The target is a carrier domain-containing protein.

Target sequence: MTRDEIQKAIIAIFADQFEIDNPGLEDDLREVHEFDSIDAIELLREIEILLGAQLSRDEKKAAMEIRTINQIVDYVVGLDARRRSED

Starting nanobody, numbered sequentially along the chain: QVQLVESGGGLVQPGGSLRLSCAASGFTLSNYDMTWVRQAPGKGPEWIAVIFDDGSIVRTDSTKGRFTISRDNAKNTLYLQMTSLKPEDTALYYCAKSRRPRGGRSYRGPGTQVTVSS

All structures and binding effects here come from calculation rather than experiment.

## Mutant 1: R59Q

Binder R59, in CDR2, only grazes target K61. With glutamine there, predicted affinity is essentially unchanged, and the starting sequence remains the working design. Q59 is just as peripheral, while binder K64 and R99 move near like charges, target K61 and R45 respectively.

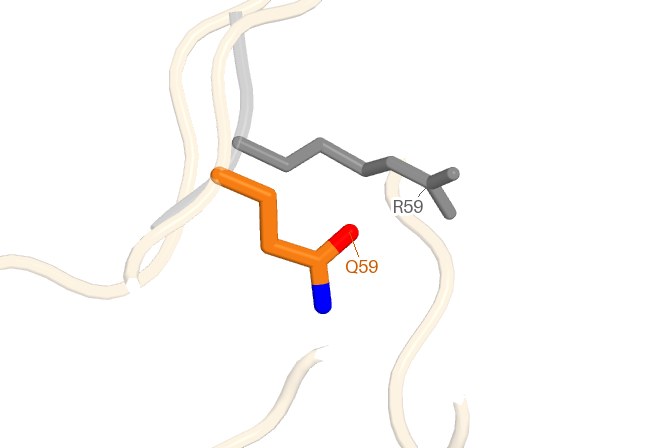
R59Q, with no target residue near enough to draw; close-ups show the old side chain in gray, the new in orange and target residues in blue. Here and below, any dashes link polar atoms that lie close in one sampled model; the text goes by what most predictions agree on, which may be fewer bonds.

## Mutant 2: D54K

This substitution reverses the charge of CDR2 residue D54, which lightly touches target Q54. The calculation disfavors it. No reliable pose emerges, though a lysine may be unwelcome beside the basic target residues facing CDR2.

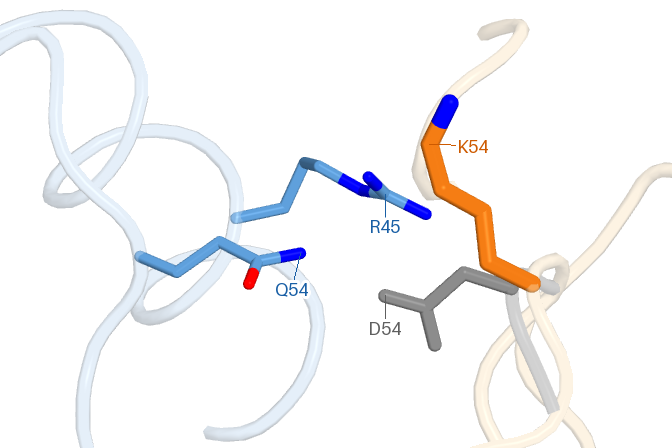
D54K laid onto the earlier design's pose, with target R45 and Q54.

## Mutant 3: R99N

In CDR3, R99 rests against target E42 and forms a backbone hydrogen bond to it. Asparagine has a neutral predicted effect and is not kept. The backbone bond survives, and binder R100 now reaches target R45 and pairs with target E46, perhaps offsetting the lost packing.

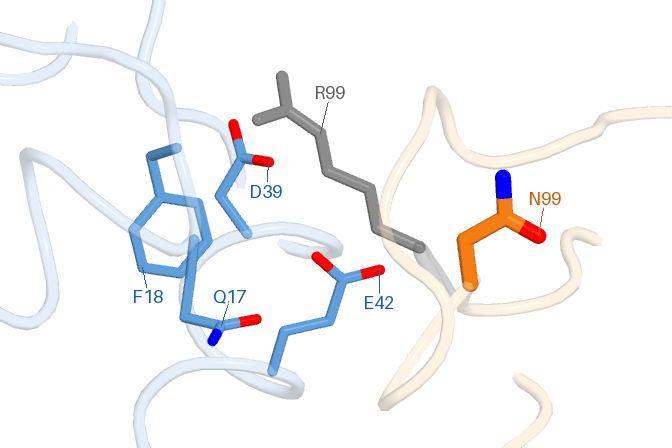
R99N with target Q17, F18, D39 and E42.

## Mutant 4: S106T

Threonine adds a methyl group to CDR3 residue S106, which skims target I38. Predicted binding stays about level, so serine is retained. T106 sits more closely against that isoleucine, apparently to little benefit.

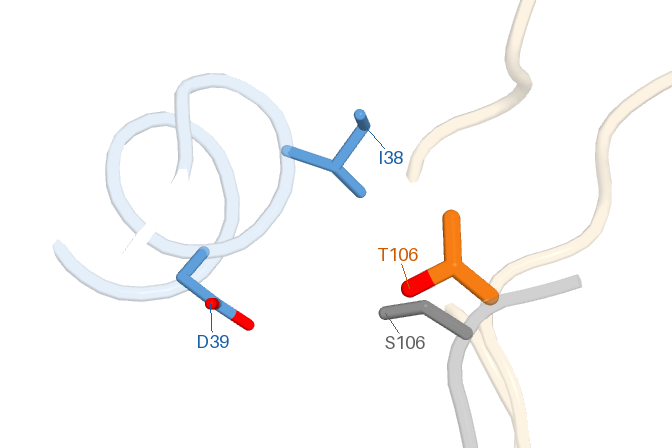
S106T beside target I38 and D39.

## Mutant 5: R102L

Leucine replaces R102, a CDR3 residue in faint contact with target D16 and Q17. Predicted affinity is lower. The mutant cannot be placed with confidence, so a mismatch between leucine and these polar neighbors is only a possibility.

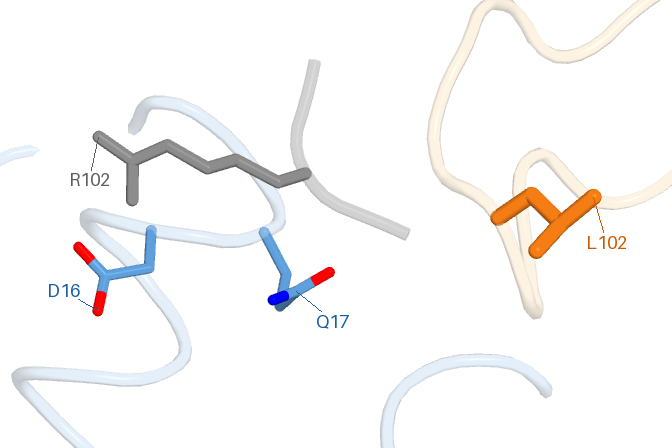
R102L overlaid on the earlier design's pose, with target D16 and Q17.

## Mutant 6: F52D

The ring of CDR2 residue F52 lies against target K60. Exchanging it for aspartate makes little difference to predicted affinity, and F52 stays. However, the binder adopts a different pose in which D52 has no stable contact, so this says little about the ring's value in the original arrangement.

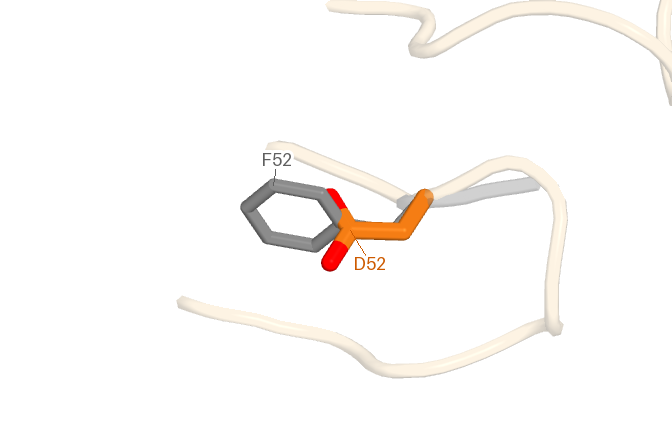
F52D, with the old binder laid onto the new pose and no target residue near enough to draw.

## Mutant 7: S98V

S98 in CDR3 makes only glancing contact with target E42. Valine is predicted to improve binding greatly, and this mutant becomes the working design. V98 packs against target I41 and E42, probably covering that stretch of helix better than a small polar serine can. Nearby contacts also change: binder P101 settles against target R45 and I49, and binder R99 trades its backbone bond to target E42 for a hydrogen bond to the backbone of target Q17.

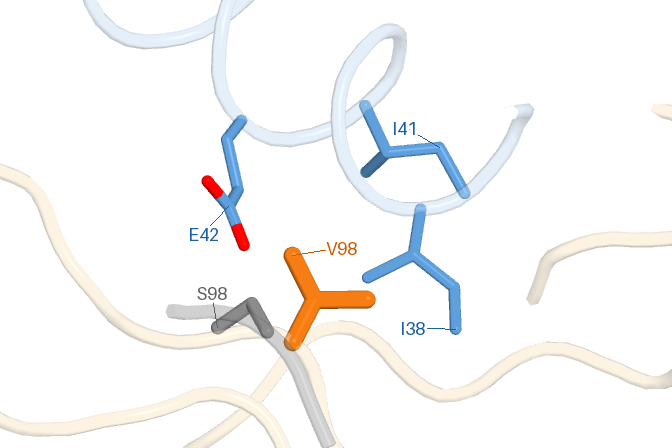
S98V with target I38, I41 and E42.

## Mutant 8: R99H

Besides bonding to target Q17, binder R99 now packs against target E42 and forms a salt bridge with it. Histidine is strongly disfavored by the calculation. H99 retains just a trace of contact with the glutamate, suggesting that its shorter, largely neutral side chain fits poorly here.

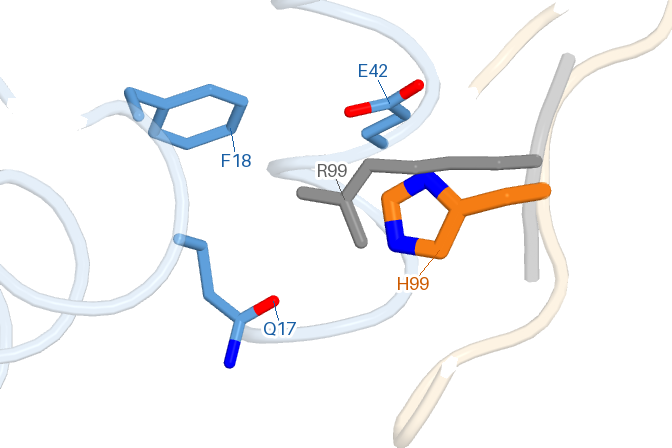
R99H near target Q17, F18 and E42.

## Mutant 9: P101V

Valine replaces CDR3 residue P101, which leans on target R45 and I49. The predicted effect is strongly negative. V101 holds no lasting contact, binder R99 loses its bond to target Q17, and binder D61 approaches the like-charged target E65. New salt bridges, from binder D54 to target K60 and binder R99 to target E46, evidently do not compensate. Proline's rigid ring may both pack well and shape the loop.

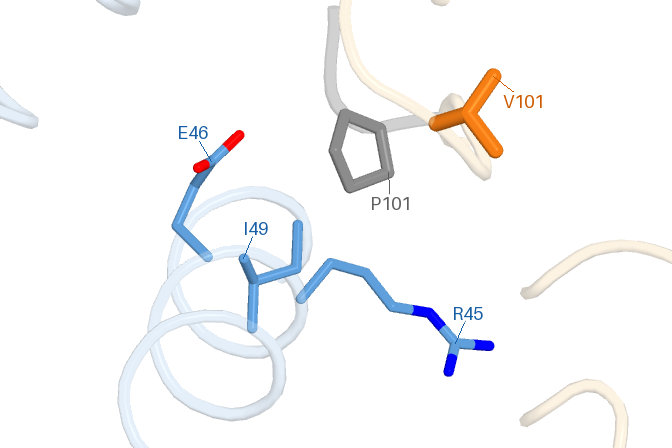
P101V with target R45, E46 and I49.

## Mutant 10: S106H

In the working design, binder S106 hydrogen-bonds to target E42. With histidine in its place, predicted affinity is much lower. H106 contacts target I38 and E42 and bonds to target D39, but binder R99 loses its hold on target Q17 and E42. The bulkier ring seems to gain contacts at the expense of the rest of the loop.

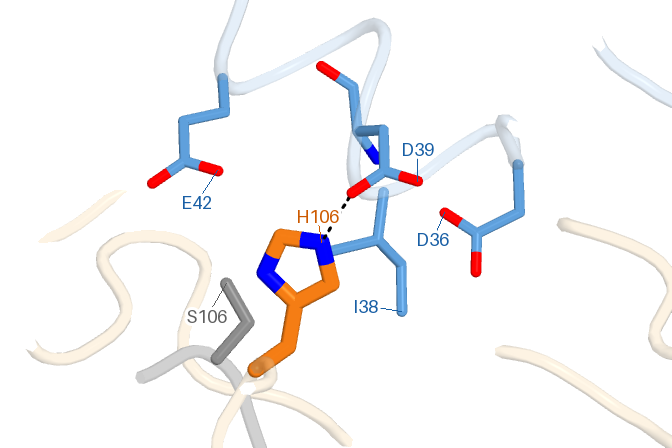
S106H among target D36, I38, D39 and E42.

## Mutant 11: S106G

Glycine removes the side chain of binder S106, a hydrogen-bond partner of target E42. This is predicted to impair binding severely. G106 has no persistent contact, although binder P101 gains one with target E46. Losing the hydroxyl and loosening the backbone are both plausible causes.

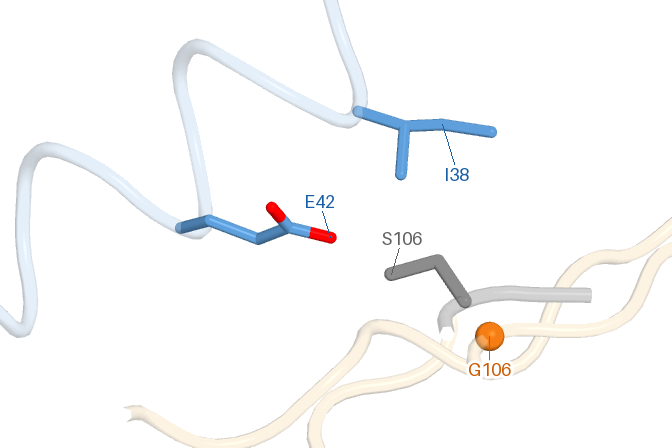
S106G with target I38 and E42.

## Mutant 12: R102L

Leucine again replaces binder R102, which in the V98 background brushes target Q17 and E46. The calculation disfavors it heavily. Once more there is no dependable pose, and the arginine's slight contacts do not explain so large a loss.

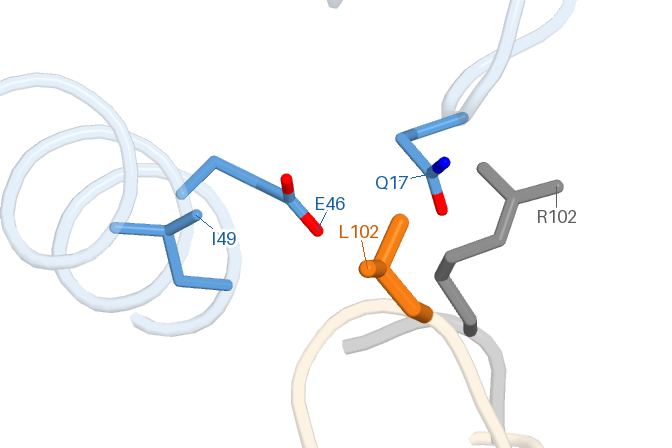
R102L near target Q17, E46 and I49.

## Mutant 13: R99K

Lysine keeps the charge of binder R99, which bonds to the backbone of target Q17 and pairs with target E42. Predicted affinity is higher, and R99K joins S98V in the working design. K99 still packs against the glutamate but makes neither the hydrogen bond nor the salt bridge. The contacts do not account for the gain, though a flexible cation may suit this acidic patch.

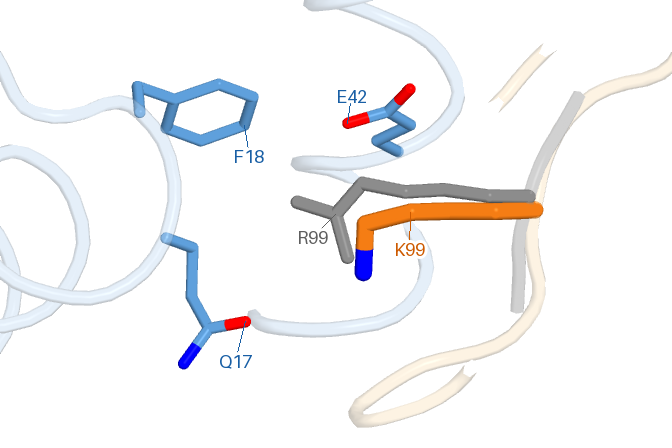
R99K with target Q17, F18 and E42.

## Mutant 14: T35I

T35 in CDR1 sits against target I41. Isoleucine is favored by the calculation and is carried into the working design. I35 touches target S37 as well as I41, and hydrogen bonds appear from binder W47 to target E65 and from the backbone of binder R59 to target K61. The larger nonpolar side chain probably fills this space more snugly.

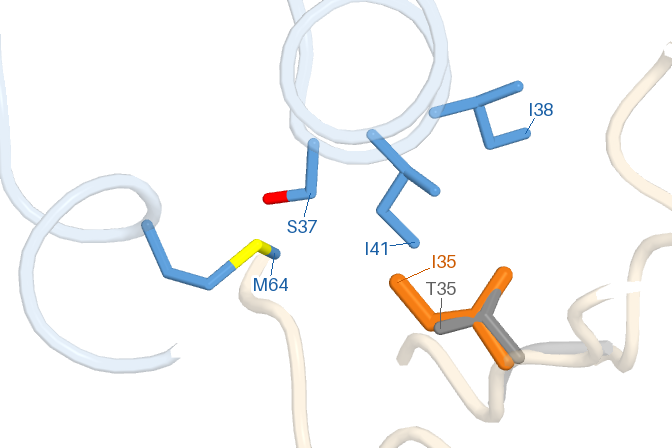
T35I with target S37, I38, I41 and M64.

## Mutant 15: F52V

Valine takes the place of binder F52, whose ring contacts target K60. Predicted affinity is far lower. V52 scarcely reaches target R45 and K60, and both hydrogen bonds gained with T35I disappear. Binder V58 now meets target K60, but the ring's bulk appears to matter in this pose.

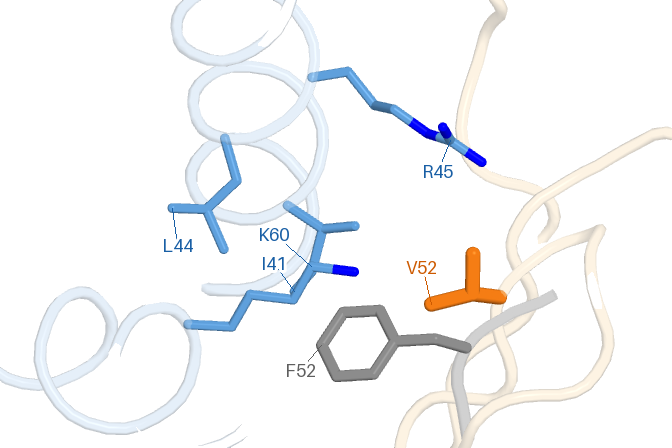
F52V with target I41, L44, R45 and K60.

## Mutant 16: R102H

Binder R102 now forms a salt bridge with target E46. Histidine leaves predicted binding about the same and is not adopted. H102 only grazes target Q17 and E46, while binder I57 gains a backbone hydrogen bond to target R57. Taken with the leucine mutants, this suggests that polarity matters more here than the salt bridge.

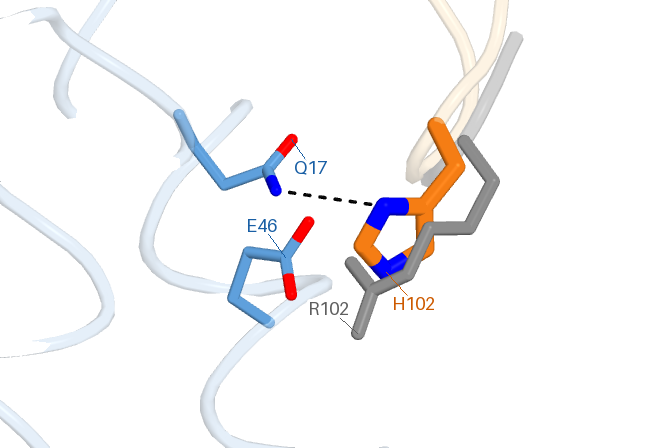
R102H beside target Q17 and E46.

## Mutant 17: V58D

Aspartate replaces CDR2 residue V58, which nestles against target R57 and K61. The predicted effect is large and negative, so valine stays. No trustworthy pose results. Valine may be packing on the hydrocarbon stems of those basic residues, a role that a carboxylate would fill poorly despite its complementary charge.

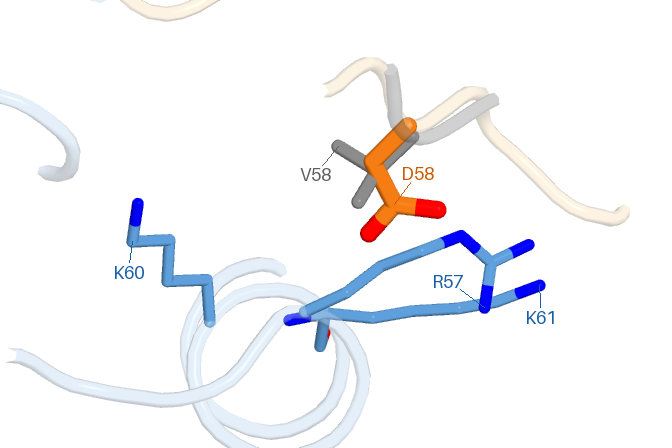
V58D with target R57, K60 and K61.

## The resulting design

The best design of the series carries T35I, S98V and R99K. Its predicted affinity is much higher than that of the start, and its interface is modelled with confidence.

Final sequence: QVQLVESGGGLVQPGGSLRLSCAASGFTLSNYDMIWVRQAPGKGPEWIAVIFDDGSIVRTDSTKGRFTISRDNAKNTLYLQMTSLKPEDTALYYCAKVKRPRGGRSYRGPGTQVTVSS

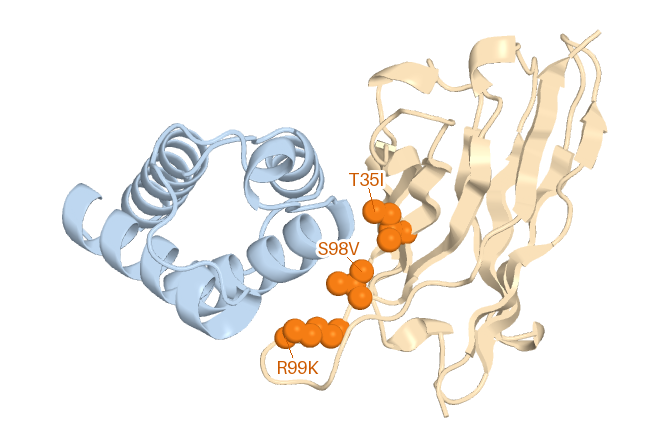
The whole final complex, with the target pale blue, the binder pale orange and side chains that differ from the start as orange spheres.

The predictions favor nonpolar coverage of the target's helical surface at S37, I38 and I41. Binder V98 brings the largest gain and I35 adds to it, alongside W47, V50 and A96, which are not varied here. Binder P101 extends the packing to target R45 and I49. In CDR2, the calculation prefers an aromatic ring at 52 for this pose and a nonpolar residue at 58, against target R57, K60 and K61.

Around this core, the predictions favor polar binder residues: lysine at 99 and a small hydroxyl-bearing side chain at 106, both facing target E42, and arginine or histidine at 102 near target E46. Modelled salt bridges link binder D33 and D53 to target R45, and binder D61 to target K61, though their importance is untested.

The binder substitutions to avoid, by these predictions, are valine at 52 or 101, lysine at 54, aspartate at 58, histidine at 99, leucine at 102, and histidine or glycine at 106. An extra contact or a nearby opposite charge is not enough to raise predicted affinity, and each substitution has to be judged together with its effect on neighboring contacts.